Q: What surface of the target does the binder cover? The target is a cell wall elongation regulator TseB-like domain-containing protein from Dellaglioa, possibly just one domain of it, and the binder is a nanobody, numbered sequentially along its chain.

Target sequence: MVTAEKEAVTIAKKYANLDKESEFYRYNRDATYFTVAGTTKANKKIYVIVAQKGGKVKVLTQANGKSKNDILTYIWDKKSPSKILNIGLGIYNDVPAWEVSYLNKKKELSYETIQFSDGKVLKSVENI

Starting nanobody: EVQLAESGGGLVEPGGSLRLSCAASGRTSRIAMMGWGRQAPGKQRELVATINDDGRQRYVDSVKGRFTISRDNAKNTVYLQMNSLKPEDTAVYYCNALIAPNANSYEASWGQGTQVTVSS

A model of the two together, with the target as the first chain:
């Protein structure tokens, strides 16, 4: 049931110096990533992005980019969604990116991909 | 769930001030963000100010410098200080909370609204 989360946490603790996990995110576009948020023993806040295929690991310092709350604020303000279905952190075209899935004003399934480092919108899709 | 109780609306002359309050109760630990929206006659509801758990504030351009949002985190209460009010600020003002019912999903919860009327 939570096998992907358990595996991602194990990998993050082994390879990325994660000490305490706090949040788990799923990113599911052309590729799937599992991301563990947490802290190192030195209390450094990190994200550990684990690729589903191959298990490659990317470690980010949380302070070096946009937080989940920054993304929530952006989406609420700019897209006026009826509901936010998921927020995940993964890799899009070789850069760390947040993906938001949401229902727009017309309740159509939509996606926004936002660069972690600076909040630049990398892709927007609104479906019918 | 989360209940939102607004107060502080009323009739005021142009240039005047009002202070709105919104107290959140219930499962307040699930609140990710609070704010204020407004709906003027014949218009869609718009967010005007938000405040995150970390205290970061946002405003729409039409109220910047005139409205101030603040939050008492211990009481899960937000305030909207509205100064230099203009007739175009006339609207029903709604308290808003963004609620996380489960991991990584969010829904808006809105109060019943309080009327603000700016007129001579």
């Amino acid at each position: 049931m939570v096998t992907a989360e358990k595996e991602a946490v194990t990998i993050a603790k082994k390879y990325a110096n994660l000490d305490k996990e706090s949040e788990f995110y799923r990113y599911n576009r052309d590729a799937t990533y599992f991301t563990v948020a947490g802290t190192t023993k030195a209390n450094k806040k990190i994200y550990v992005i684990v690729a589903q295929k191959g298990g490659k690991v990317k470690v980010l310092t949380q302070a070096n980019g946009k937080s989940k709350n920054d993304i929530l604020t952006y989406i609420w303000d700019k897209k006026s969604p009826s509901k936010i279905l998921n927020i995940g952190l993964g890799i899009y075209n070789d850069v760390p990116a947040w993906e938001v899935s949401y229902l727009n004003k017309k309740k159509e399934l939509s996606y926004e991909t936002i660069q972690f480092s600076d909040g630049k919108v990398l892709k927007s899709v609104e479906n019918i | 769930e989360v209940q939102l109780a607004e107060s502080g609306g009323g009739l005021v002359e142009p240039g005047g001030s009002l202070r709105l309050s919104c107290a959140a109760s219930g499962r307040t630990s699930r609140i990710a963000m609070m704010g204020w929206g407004r709906q003027a006659p014949g218009k869609q509801r718009e967010l005007v100010a938000t405040i995150n758990d970390d205290g970061r504030q946002r405003y729409v351009d039409s109220v910047k410098g005139r409205f101030t949002i603040s939050r008492d985190n211990a009481k899960n209460t937000v305030y909207l200080q509205m100064n230099s009010l203009k007739p175009e600020d006339t609207a029903v003002y709604y308290c808003n909370a963004l609620i996380a019912p489960n991991a990584n999903s969010y829904e808006a919860s809105w109060g019943q609204g309080t009327q603000v009327t700016v007129s001579s």

A: It covers a target helix running from K68 to K78, the neighboring strand from S82 to I87, and F24 and Y25 on another strand. The nanobody's CDR1 and CDR2 face the helix, while CDR3 reaches both helix and strands. All structures and binding effects here are computed, with nothing measured at the bench.

Q: Each mutant is compared with the best design so far, the parent. What does S105T+Y106F do?

A: It is predicted to be neutral, so the parent stays. In CDR3, T105 rests against target L85 just as serine does. F106 lacks the hydroxyl that hydrogen-bonds to target K68, but keeps the packing on L72, I84 and I87 and the backbone bond to I84. That hydroxyl appears dispensable.

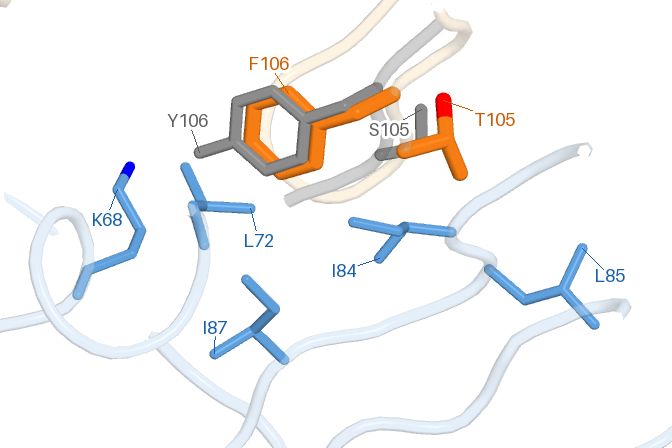
S105T+Y106F near target K68, L72, I84, L85 and I87, with old side chains gray, new ones orange and target residues blue. Throughout, dashed lines are the polar contacts of just the one model drawn; the text goes by what most predictions agree on, which may be fewer bonds.

Q: What about N52I+A108T?

A: This mutant is more likely to bind, by the model, and becomes the parent. In CDR2, N52 only grazes the target helix, whereas the nonpolar I52 packs against its N69. In CDR3, A108 lies on target W76, while T108 only brushes W76, P81 and S82. The added packing at 52 may help, but the two substitutions cannot be separated.

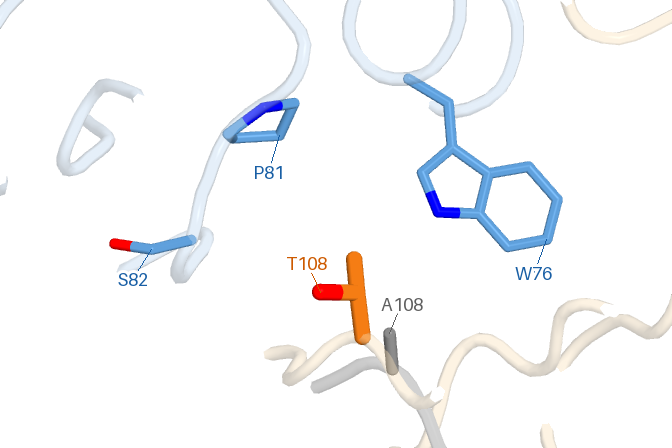
A108T beside target W76, P81 and S82.

Q: And P101L, in CDR3?

A: It is expected to enhance affinity greatly, and is carried forward. Proline has no lasting target contact and leucine merely skims target K83, so direct contact explains little. Elsewhere, binder R58 gains a salt bridge to target D77 and binder N104 gains packing on Y25, though other contacts go. Removing proline's backbone constraint may let the loop settle better.

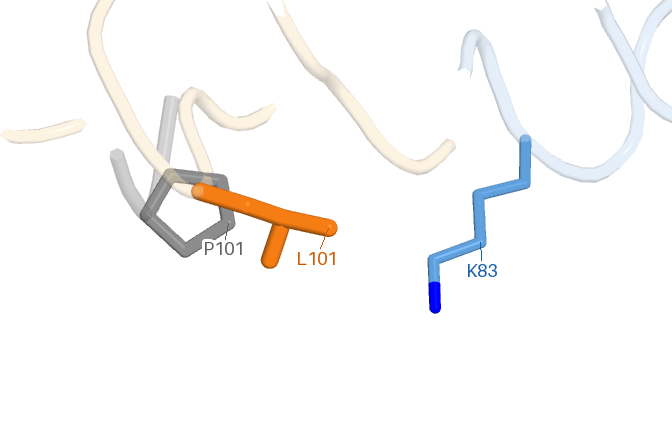
P101L next to target K83.

Q: How does R56H+N96Y fare?

A: The pair is predicted to be deleterious and is dropped. R56 in CDR2 forms a salt bridge with target D70, which the shorter, mostly uncharged histidine does not replace. At the base of CDR3, N96 both packs on target W76 and hydrogen-bonds to it, while tyrosine only packs. Either lost polar contact could be responsible.

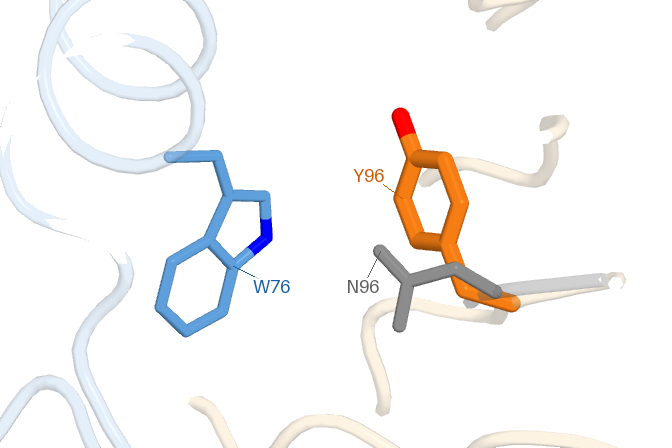
N96Y against target W76.

Q: What happens with M33T, in CDR1?

A: It is expected to hurt, so the parent keeps methionine. That long, flexible side chain lies across target N69, L72, T73 and W76, whereas threonine reaches only W76. Binder R58 also trades its salt bridge with D77 for one with D70. The loss may come from leaving that patch of helix uncovered, with no neighbor taking over.

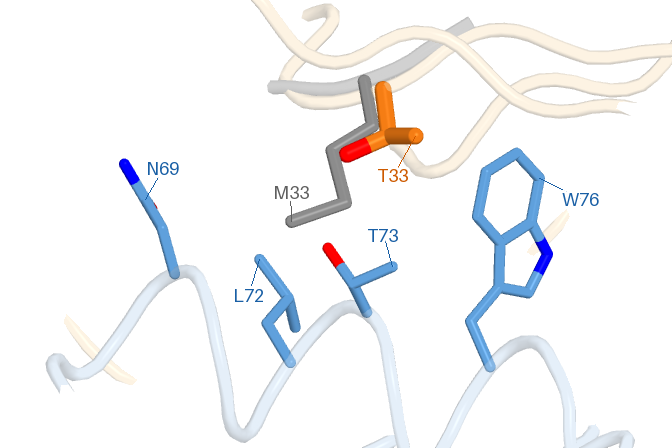
M33T facing target N69, L72, T73 and W76.

Q: What does L101Y do?

A: The model expects no real change in affinity, and leucine stays. Tyrosine packs on target K83, which leucine hardly reaches, and hydrogen-bonds to the backbone of I84. However, binder N96 loses its bond to W76, so gains and losses may cancel.

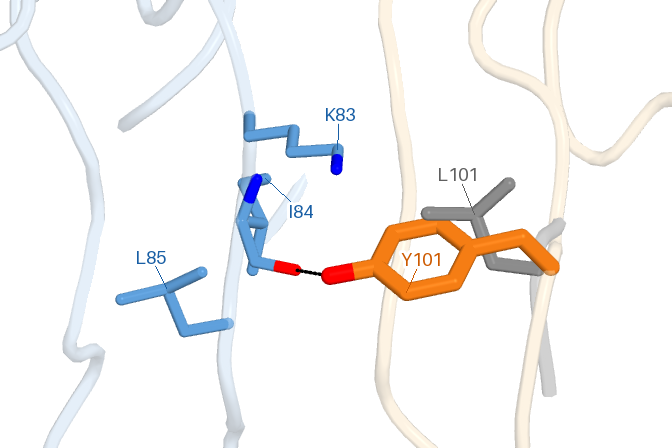
L101Y near target K83, I84 and L85.

Q: What is the prediction for R58F+Y106R?

A: This mutant is far less likely to bind, by the model, and is discarded. It cannot be placed reliably on the target, so only the old contacts are informative. R58 in CDR2 packs on target T73 and pairs with D77, a salt bridge phenylalanine cannot make. Y106 covers target L72 and I84, a nonpolar patch that probably suits arginine poorly. Either substitution could account for the drop.

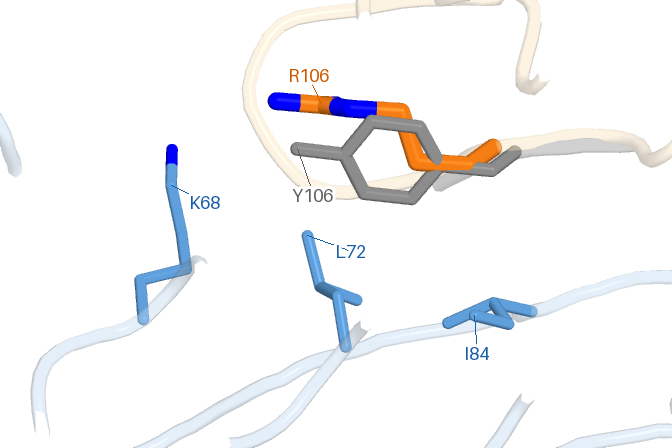
The site of Y106R, with target K68, L72 and I84.

Q: How about A103G+N104D, both in CDR3?

A: Together they are expected to reduce affinity, and neither is kept. The backbone of A103 hydrogen-bonds to target K68, a contact glycine loses. N104 packs on target Y25 and I87 and bonds to the backbones of F24 and I87, while aspartate only brushes this area. Aspartate lacks the amide's hydrogen-bond donor and glycine loosens the loop, and either may unseat this segment.

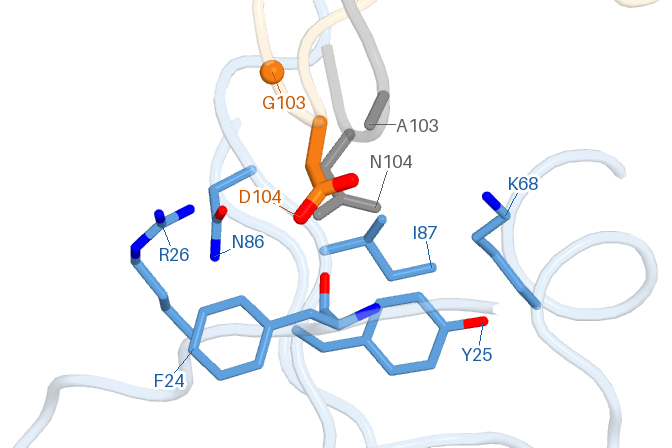
A103G+N104D among target F24, Y25, R26, K68, N86 and I87.

Q: Does M34F+I52L change anything?

A: It is predicted to be neutral, leaving the parent in place. Position 34 in CDR1 has only marginal contact with target W76 with either residue. L52 packs on target N69, which I52 only grazes in this parent, but binder M33 loses its packing on T73. Leucine seems an acceptable stand-in for isoleucine.

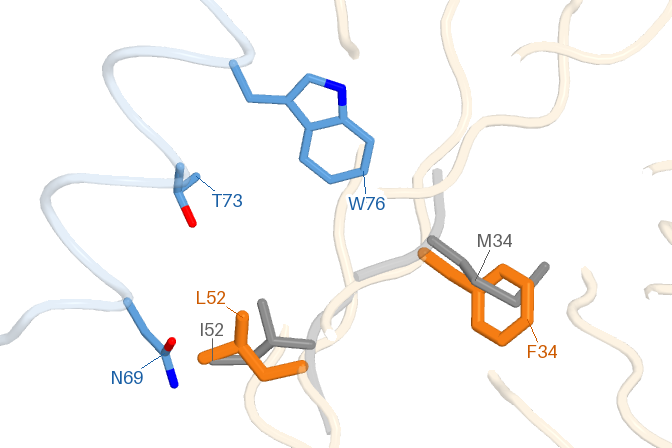
M34F+I52L with target N69, T73 and W76.

Q: And G35T+N104H?

A: This pair is predicted to be strongly deleterious and is set aside. In CDR1, T35 packs on and hydrogen-bonds to target W76, which glycine scarcely meets, but binder N96 loses its own bond to W76 and binder T50 its packing there. H104 keeps the bonds to the backbones of target F24 and I87, while trading packing on I87 for F24 and N86. The contacts do not readily explain so large a loss, though disturbance at either site may contribute.

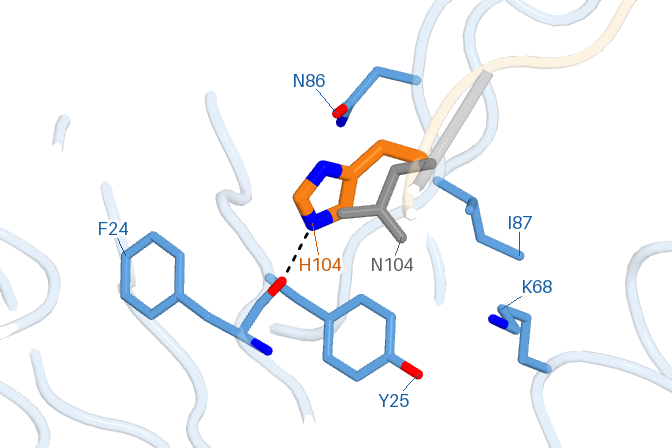
N104H near target F24, Y25, K68, N86 and I87.

Q: What comes of M33A+I52N?

A: It is expected to hurt, and the parent stands. Of methionine's partners on the target helix, alanine keeps only W76. Position 52 returns to asparagine, which hydrogen-bonds to target T73 where isoleucine makes only light contact. That bond apparently cannot make up for having less nonpolar surface at both positions.

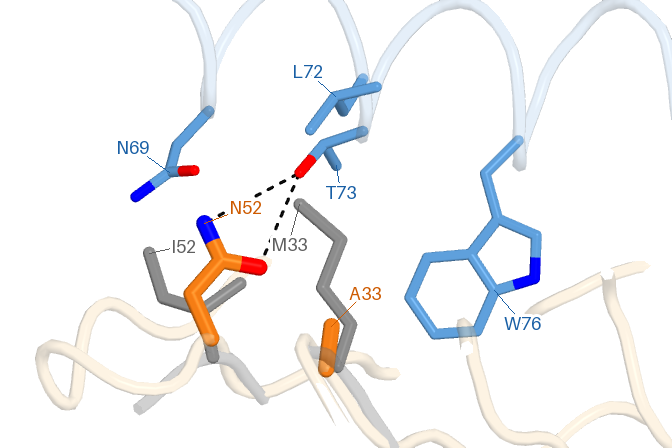
M33A+I52N facing target N69, L72, T73 and W76.

Q: What about T50V, in CDR2?

A: Predicted affinity is about the same, so threonine remains. Valine has a similar shape, with a methyl in place of the hydroxyl. It keeps the packing on target W76 and adds T73, which suggests that shape matters more here than polarity.

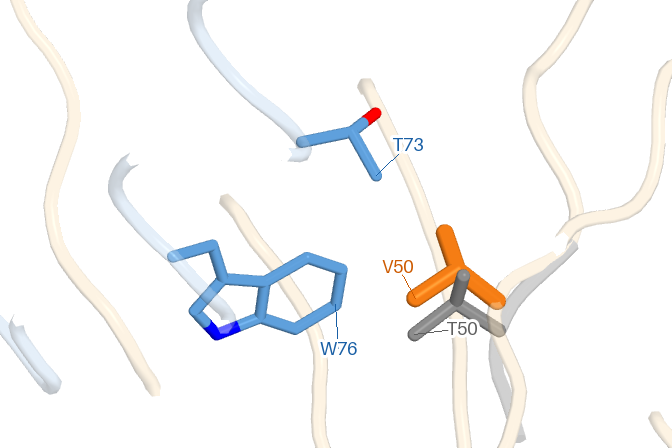
T50V against target T73 and W76.

Q: How does G35K+L98R turn out?

A: It is expected to reduce affinity sharply and is rejected. No trustworthy bound arrangement emerges. In the parent, G35 sits just off target W76, and L98 in CDR3 packs on W76 and I84. Burying long, positively charged side chains at this nonpolar site is probably costly, though the share of each is unknown.

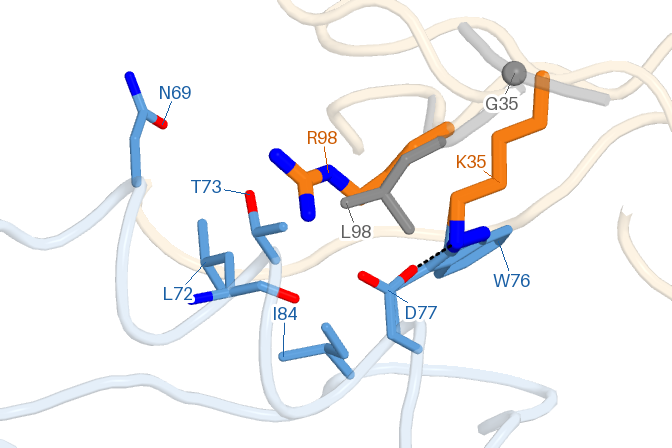
The sites of G35K+L98R, with target N69, L72, T73, W76, D77 and I84.

Q: What does S105K do?

A: Lysine makes the design less likely to bind, by the model, so serine stays. Both pack on target L85, but the neighboring binder residue N104 loses its bond to the backbone of F24 and its packing on Y25 and I87, gaining only a bond to the backbone of I87. The long, charged side chain may shift the loop in a way that the compact threonine does not.

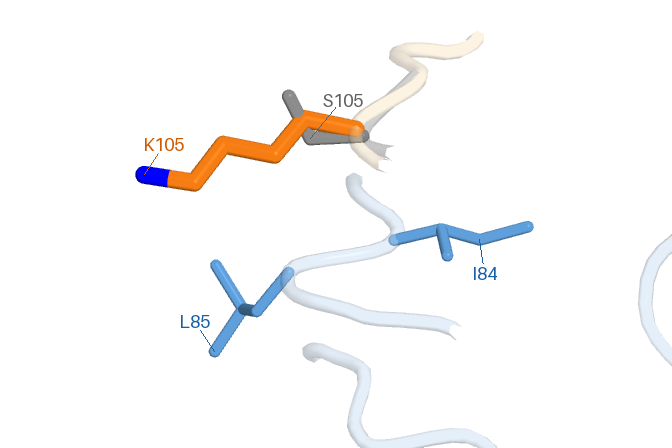
S105K beside target I84 and L85.

Q: And M34I+A97F?

A: The predicted effect is neutral, and the parent is unchanged. Position 34 in CDR1 and position 97 in CDR3 are only marginally in touch with target W76, before and after. Their side chains probably point away from the interface.

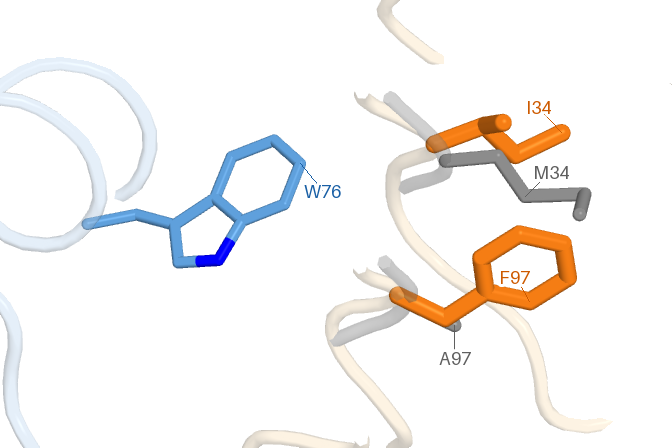
M34I+A97F near target W76.

Q: What is expected of G35F+Y106F?

A: It is expected neither to help nor to hurt, so it is not adopted. Unlike glycine, F35 packs on target T73 and W76, but binder M33 loses those same contacts and binder T50 loses W76, so one set of contacts seems to replace another. F106 keeps tyrosine's hold on target L72 and I84 and also packs on K68. Bulk alone seems tolerable at 35.

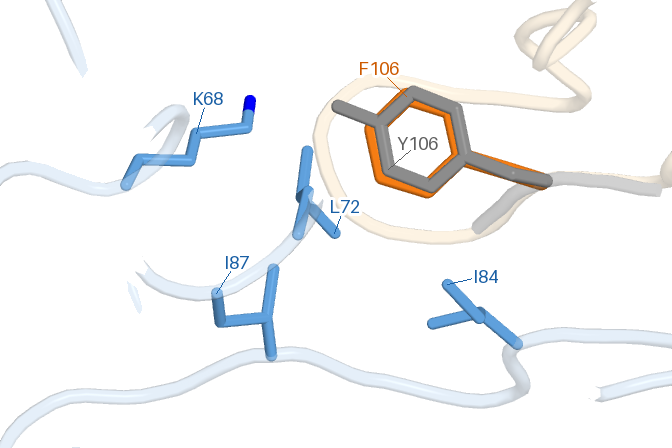
Y106F with target K68, L72, I84 and I87.

Q: How does M33G+D53N fare?

A: It is predicted to be beneficial and becomes the parent. Glycine gives up methionine's packing on the target helix, but binder I52 now packs on N69, T73 and W76, apparently taking over the vacated surface. Such a takeover is absent with T33, and with A33 paired with N52. Position 53 in CDR2 has no stable target contact before or after, although D53N removes a negative charge. Neither substitution can be credited alone.

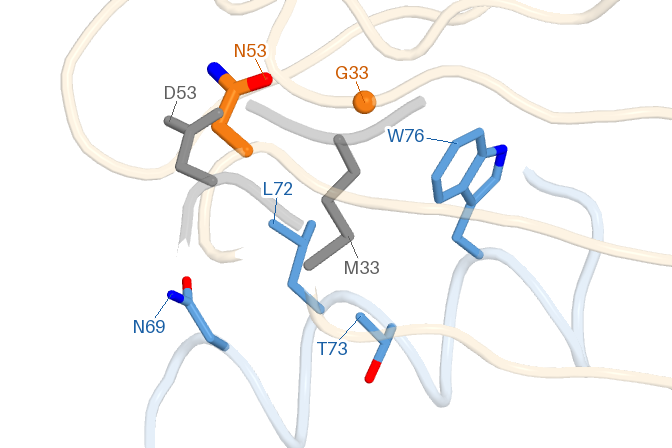
M33G+D53N, with target N69, L72, T73 and W76.

Q: Which design is best overall?

A: That one, which carries M33G+N52I+D53N+P101L+A108T relative to the start. It is far more likely to bind than the starting nanobody, by the model, and its interface is predicted with confidence.

Final nanobody: EVQLAESGGGLVEPGGSLRLSCAASGRTSRIAGMGWGRQAPGKQRELVATIINDGRQRYVDSVKGRFTISRDNAKNTVYLQMNSLKPEDTAVYYCNALIALNANSYETSWGQGTQVTVSS

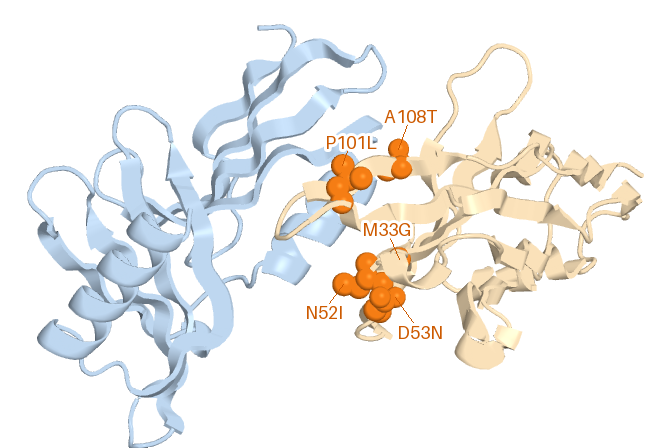
The whole final complex, with the target pale blue, the binder pale orange and side chains that differ from the start as orange spheres.

Q: What does this target want from a binder?

A: On the helix, the predictions favor snug, uncharged packing around target W76, supplied by binder L47, T50, I52 and L98, with a hydrogen bond from N96. Valine also serves at 50. The adjacent patch of N69 and T73 seems to need nonpolar cover, from either M33 or I52 beside a glycine at 33. Binder R56 and R58 supply positive charges for target D70 and D77.

Along the strands, the predictions favor an aromatic ring at binder 106 over target L72 and I84, a small residue at 105 against L85, and asparagine at 104 for its bonds to the backbones of F24 and I87. Leucine or tyrosine suits 101 better than proline, and T108 bonds to the backbone of target P81 and S82. Binder 34 and 97 appear tolerant.

The predictions disfavor threonine at 33 and lysine at 105, each tested alone. With less certainty, since the evidence comes from paired substitutions, they also disfavor positive charges at 35, 98 or 106, threonine at 35, and replacing R56, R58, N96 or N104.